# A helical minibinder against methylmalonyl-CoA mutase

A histidine in a surface loop marks this site on methylmalonyl-CoA mutase, an enzyme that depends on vitamin B12. Around it lie aspartates, glycines and an arginine, and farther along are isoleucines, prolines and more charged residues. The binder set against this surface had 88 residues. Nothing here comes from a binding experiment: every structure and every effect was computed.

Target sequence: MMKVLVAKLGLDGHDRGALLLCKALREEGFDVIYTGLFATPEKVVDIAIKEKVDLIAMSLLDGSHMELFPKVAQLLKEKNLDIPLVGGGIIPEEDRVKLSELYRITGNFGPGTPLKKIVEHIKSRVLEKKFKNST

Starting binder sequence: GLSLKEILAKLKEKLEDNKRGIKYAILYYFKLKRKLKKRQREGFGDDNQEVKFLKEDMVQTPINVIIMIARYFRTLEEYKENLKKYNQ

This is the structural model for those sequences.
Amino acid sequence: MMKVLVAKLGLDGHDRGALLLCKALREEGFDVIYTGLFATPEKVVDIAIKEKVDLIAMSLLDGSHMELFPKVAQLLKEKNLDIPLVGGGIIPEEDRVKLSELYRITGNFGPGTPLKKIVEHIKSRVLEKKFKNST
Amino acid sequence: GLSLKEILAKLKEKLEDNKRGIKYAILYYFKLKRKLKKRQREGFGDDNQEVKFLKEDMVQTPINVIIMIARYFRTLEEYKENLKKYNQ
Repeated sequence: MMKVLVAKLGLDGHDRGALLLCKALREEGFDVIYTGLFATPEKVVDIAIKEKVDLIAMSLLDGSHMELFPKVAQLLKEKNLDIPLVGGGIIPEEDRVKLSELYRITGNFGPGTPLKKIVEHIKSRVLEKKFKNST
Repeated sequence: GLSLKEILAKLKEKLEDNKRGIKYAILYYFKLKRKLKKRQREGFGDDNQEVKFLKEDMVQTPINVIIMIARYFRTLEEYKENLKKYNQ
């Protein structure tokens, strides 16, 4: 059973979308861990290691995503962990491009993106990693 | 560490990132308002799930804009302090 960490970072008090995503992922057969509100990048990485997660889905609507999302990626790199990262929140298009190209943080979905689209993206990222050593 | 010149460059980039984010969030707020008005004109009331979500986002988004603005000015103060040191 694949395990997904759903993380809310920064000072963003929006938890409804994260909880709905957790429910949708559980319905798709994932084991889902939720950080709660106001997680730091360090807490996110600590939980990801402890729980041996297969993917981290990060959400942030307070505008600090260009600081906090790369910090998660940096901490994982420092620990030699190759865990797929998916982002979401109020993320301008220029920022989405930078997050994907510089840090391989993908998705970067805006508010109002259908849950099905987000879940499908997460599934594809988990499957991509699962098959990386199959060739 | 970073040199003062490198610190100034990073702070300037953070200011530009924050400003872009603030603009995008303000535009998103007006998109929410437009969408809410459209749904209300179509006859959907406060017991409709989409209307509830739109109203919740319209409350929370200004709060996040305030957070972004506060962070912008804190970063600007840090930039000014480092610029003063660099010019000494």

The binder's first helix ran past target M66, E67, the I90–P92 loop, E94, D95 and P111. Its second helix faced target R16 and the loops L11–H14 and L61–S64. Each mutant was made from the best design so far, called the template, and compared with it. All mutations were in the binder.

## The L61–S64 loop and its neighbors

M68→H was disfavored by the calculation. The methionine had rested against target D62 and G63, whereas the mutant could not be placed on the target with confidence. A flexible, nonpolar chain may fit this stretch of loop more easily than a rigid, polar ring.

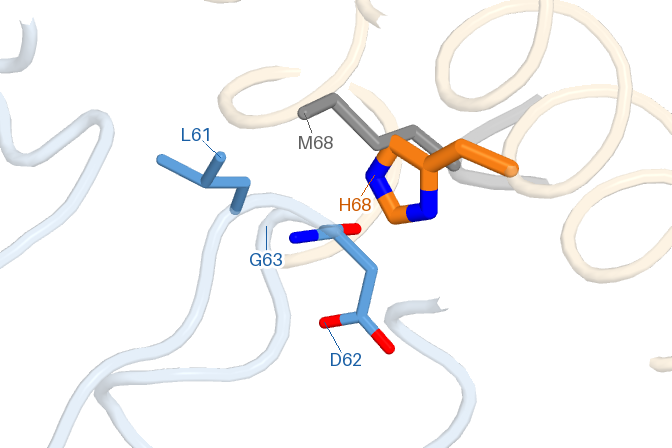
M68→H beside target L61, D62 and G63, with the old side chain gray, the new one orange and target residues blue. Dashes in these pictures mark polar contacts in a single prediction; the text follows the consensus of the predictions, so the two can differ.

With K14→S, R20→A and Y28→R together, predicted affinity decreased. Binder K14 had formed a salt bridge with target E67, R20 had paired with target E94 and D95, and Y28 had lain against target P111. The mutant's position was uncertain. Removing positive charges opposite acidic residues was a plausible cost, but the loss could not be assigned to one mutation.

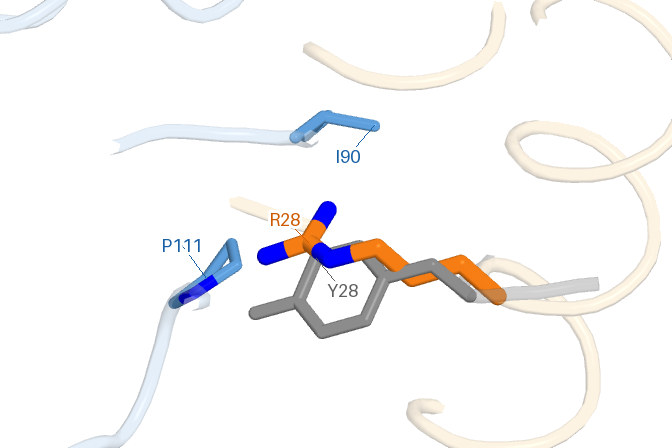
Y28→R near target I90 and P111, with the mutant laid onto the earlier design's pose.

A25→H with R41→K brought a predicted gain, and this mutant became the template. The alanine had touched only target I90. The histidine kept that contact and added a hydrogen bond to the backbone of target L61. Nearby, binder Y28 gained contact with I90, while binder N64 no longer packed against L61. Position 41 made no lasting contact with either side chain, so the histidine was the likelier cause, though it was not tested alone.

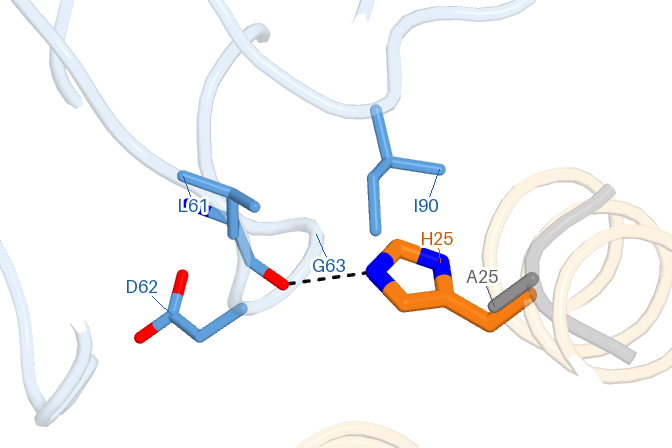
A25→H among target L61, D62, G63 and I90.

## H14, R16 and the acidic residues

The combination of K14→Y, E56→W and Q60→H scored far below the template and gave no reliable model of the complex. Binder K14 and E56 had formed salt bridges with target E67 and R16, respectively, and Q60 had leaned on target H14. Aromatic rings could not replace those charge pairs and may also have crowded the site.

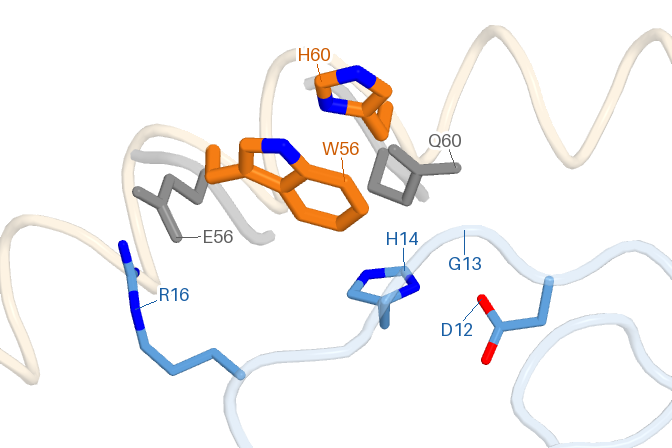
E56→W and Q60→H near target D12, G13, H14 and R16, with the mutant laid onto the earlier design's pose.

E56→R alone caused a large predicted loss. The glutamate had paired with target R16, so the mutation put a positive charge where a negative one had complemented the target. No dependable pose emerged, but repulsion between the arginines was the natural inference.

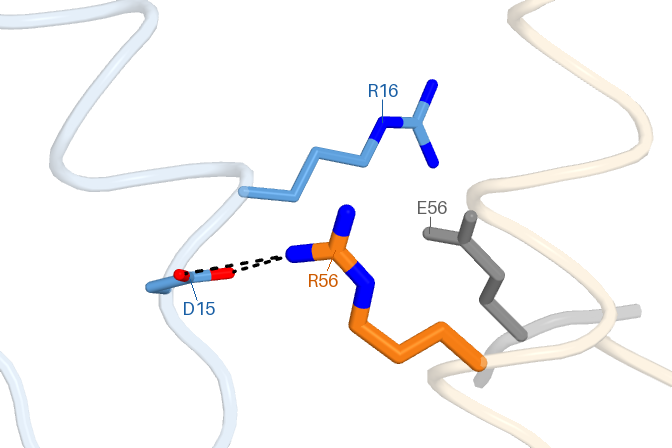
E56→R beside target D15 and R16.

For K14→E, R20→Y and E56→D, predicted affinity was much lower, and the binding mode was unresolved. The first mutation put an acid where lysine had met target E67, the second removed the partner of target E94 and D95, and the third shortened the acid facing target R16. The two changes in charge seemed the more likely culprits.

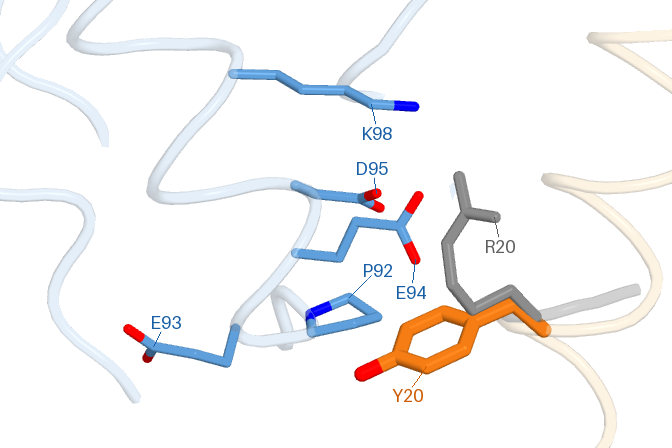
R20→Y near target P92, E94, D95 and K98, with the mutant laid onto the earlier design's pose.

## D62 and the surface beside it

R71→G was strongly disfavored by the calculation, which found no convincing placement for it. The arginine had formed a salt bridge with target D62, hydrogen-bonded to that residue's backbone and rested against target S64. Glycine has no side chain to do any of this, and its flexibility may also have weakened the helix.

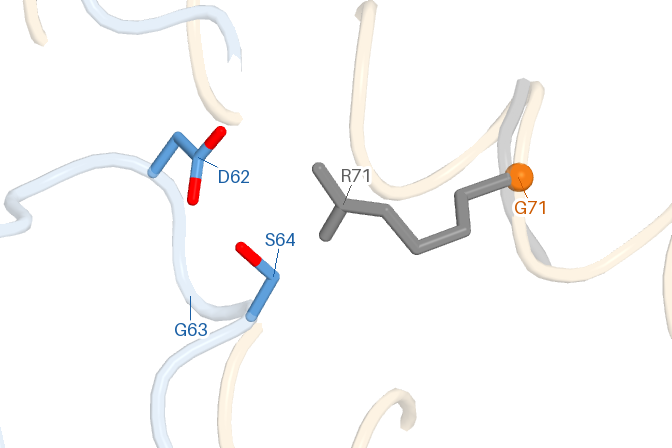
R71→G opposite target D62, G63 and S64.

Predicted affinity decreased with H25→L and I67→L, and the mutant's pose was in doubt. A leucine side chain could not reproduce the histidine's hydrogen bond to the backbone of target L61. At position 67, the altered branching may have changed the fit against target L11. Either could have accounted for the loss.

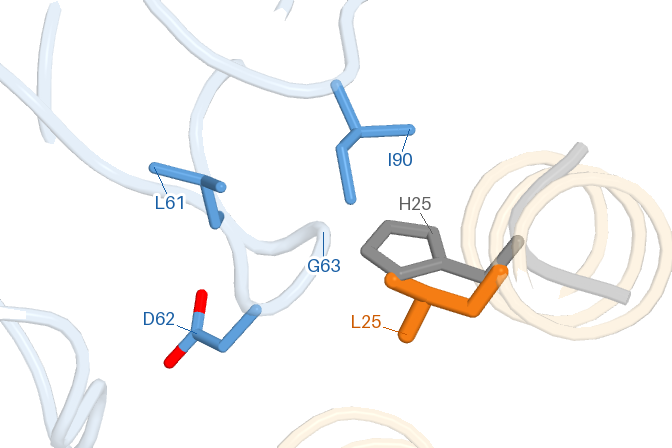
H25→L among target L61, D62, G63 and I90.

## The charged flanks at R16 and D95

F53→D scored above the template and replaced it. The phenylalanine had covered target R16 and L20. The aspartate gave up L20 but stayed against R16 and formed a salt bridge with it. Along the same helix, binder E56 gained a hydrogen bond and close contact with target H14, and Q60 gained a hydrogen bond to target D12. Charge pairing apparently served this spot better than a nonpolar ring.

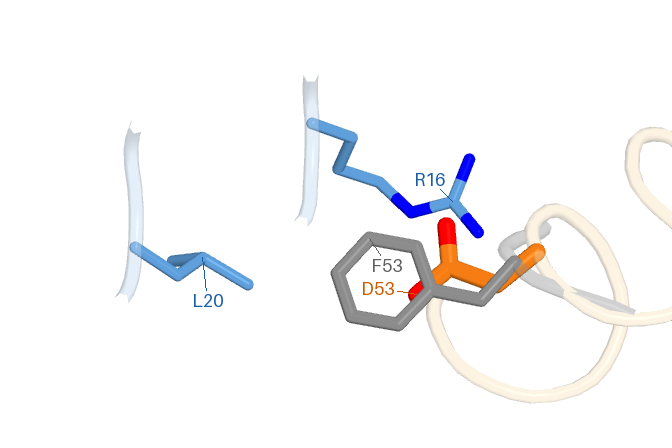
F53→D beside target R16 and L20.

D17→N, G21→S and N48→D together increased predicted affinity and were carried into the template. Binder D17 had touched target M66 while lying close to the like charge of target D95; asparagine kept the contact without the charge. The glycine had grazed target P92, and serine also brushed target G63, H65 and D95. Position 48, in a binder loop, made no persistent contact before or after. Relief of repulsion or a steadier helix without glycine could explain the gain, but the effects were not separated.

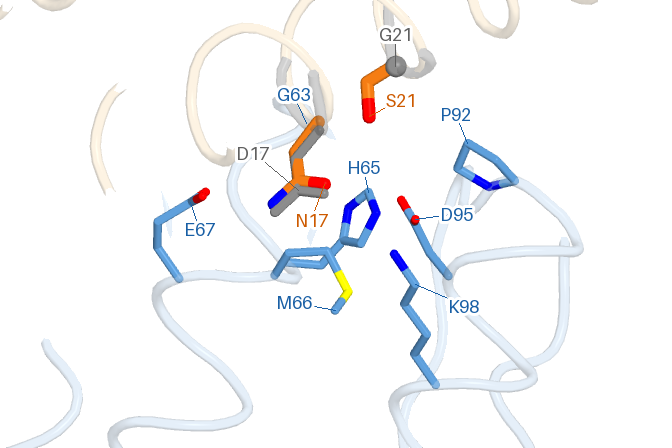
D17→N and G21→S near target G63, H65, M66, P92 and D95.

## Along I90, P111 and M66

Y24→A with V59→E left predicted affinity essentially unchanged, and the template was retained. The tyrosine had spread over target I90, I91 and P92, whereas alanine only skimmed I90 and P92. Binder R71 also lost its contact with target S64, and position 59 engaged the target in neither form. The contacts did not explain why so much packing could be lost without an evident penalty.

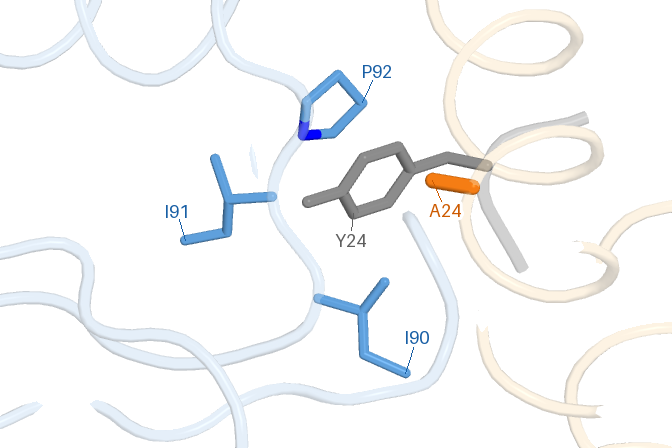
Y24→A over target I90, I91 and P92.

S21→N with H25→F produced a large predicted loss. Locally the mutant looked well connected: asparagine hydrogen-bonded to the backbone of target G63, which serine had only brushed, and phenylalanine lay against target L61, D62, G63 and I90. However, the histidine's bond to L61 was gone. Binder R20 also left target P92, D53 no longer packed against target R16, and binder D57 lost a salt bridge it had made with R16 in the template. The larger side chains may have shifted the whole binder.

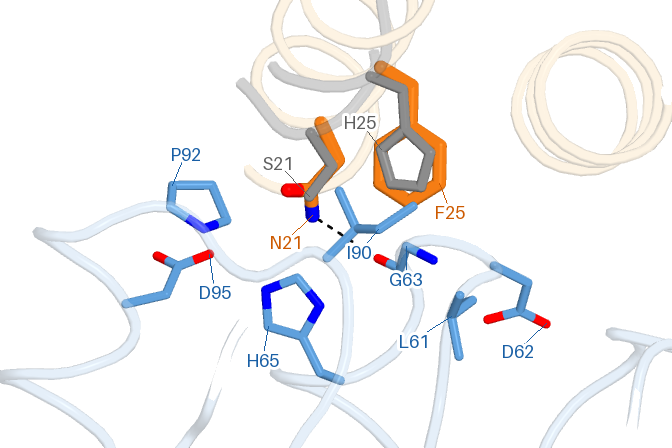
H25→F and S21→N among target L61, D62, G63, I90 and P92.

Y28→M lowered predicted affinity. The tyrosine had lain against both target I90 and P111, and methionine held neither. Binder N17 gained a hydrogen bond to target E67, but D53's packing and D57's salt bridge with target R16 disappeared, as did the hydrogen bond from binder N64 to target D12. The broad ring may have helped to set the binder's orientation.

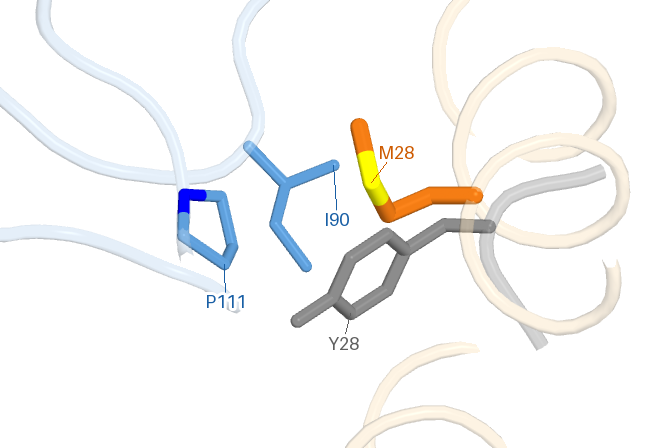
Y28→M beside target I90 and P111.

N17→I with H25→D scored far below the template, with no trustworthy pose. Isoleucine replaced a polar side chain that had touched target M66. Aspartate replaced the histidine that had met target L61 and I90, bringing a negative charge near target D62. Repulsion and the missing backbone bond were plausible causes, although the isoleucine may have contributed.

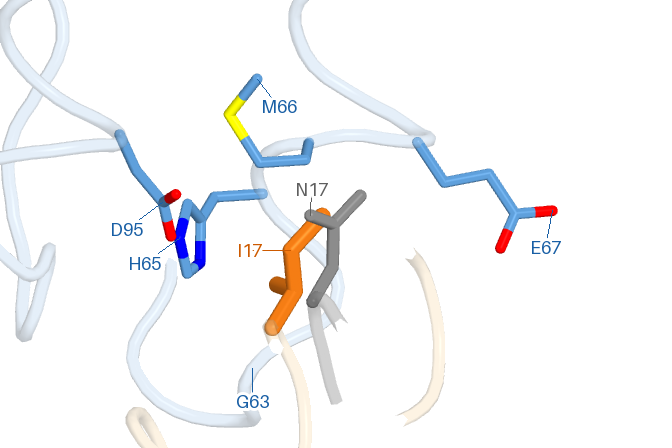
N17→I near target G63, H65, M66, E67 and D95.

## The D12–R16 segment

H25→L, Q60→Y and M68→H were, in combination, strongly disfavored by the calculation. The leucine touched target D62 in place of L61 and I90. The tyrosine met target G13, giving up the glutamine's hydrogen bonds and packing with target D12 and H14. The new histidine stayed against target G63, reached S64 and bonded to the D62 backbone. Binder S21 gained a backbone bond and packing at G63, and binder Q49 reached target R16. Yet binder E56 and D57 lost their salt bridges to R16, and N64 its bond to D12. The new contacts apparently could not compensate for the disrupted polar network.

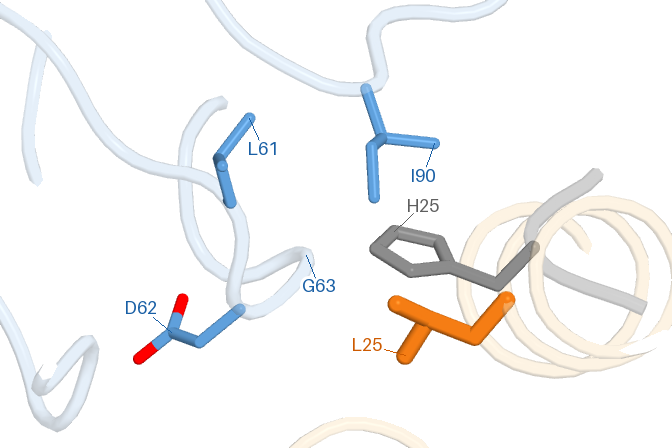
H25→L near target L61, D62, G63 and I90.

E56→D made no appreciable difference to predicted affinity and was not adopted. Like glutamate, aspartate paired with target R16 and touched target H14, to which it also hydrogen-bonded. Charge seemed to matter more than length here. This suggested that the same mutation had not driven the earlier loss alongside K14→E and R20→Y, although that template had differed.

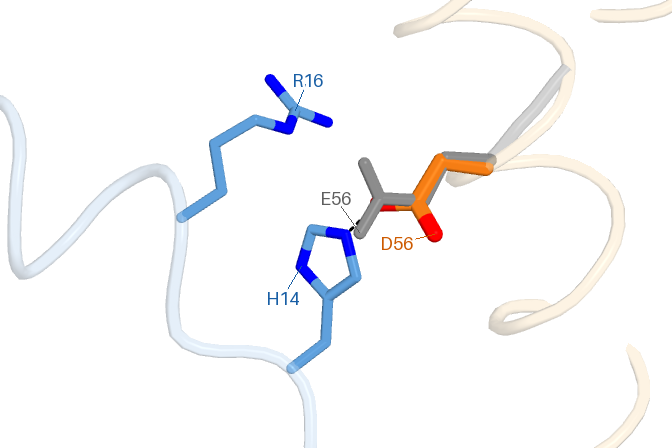
E56→D beside target H14 and R16.

## The whole interface

The best design carried D17→N, G21→S, A25→H, R41→K, N48→D and F53→D. It scored far above the starting binder, and its interface was predicted with confidence.

Final binder sequence: GLSLKEILAKLKEKLENNKRSIKYHILYYFKLKRKLKKRQKEGFGDDDQEVKDLKEDMVQTPINVIIMIARYFRTLEEYKENLKKYNQ

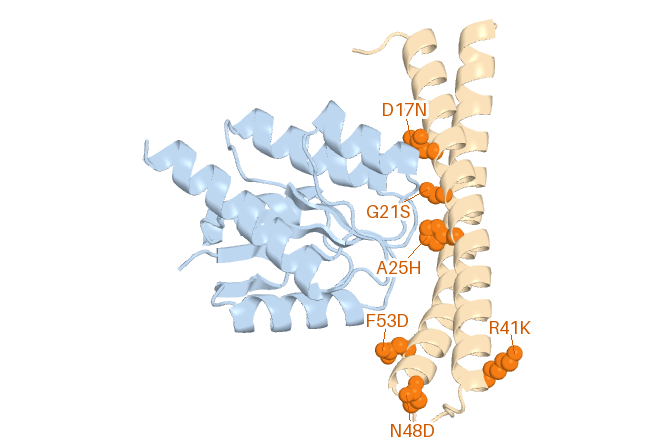
The final complex, with the target pale blue, the binder pale orange and the side chains that differ from the start shown as orange spheres.

The predictions favored complementary charges along the binder's second helix. Target R16 was best met by acids: aspartate at 53 and glutamate or aspartate at 56, joined by D57. Target D62 called for arginine at 71. Between these, binder Q60 and N64 hydrogen-bonded to the target loops, while I67 and M68 supplied nonpolar contact.

On the first helix, the predictions favored tyrosine over methionine at 28, against target I90 and P111. Evidence from combined mutations also supported histidine at 25 to bond with the target L61 backbone, neutral asparagine at 17, serine at 21, and positive side chains at 14 and 20 facing target E67, E94 and D95. The ring at 24 appeared dispensable.

The changes to avoid, by these calculations, were a positive charge opposite target R16, glycine at 71, histidine at 68, and substitutions that added local contacts while disturbing the network around target D12, H14 and R16.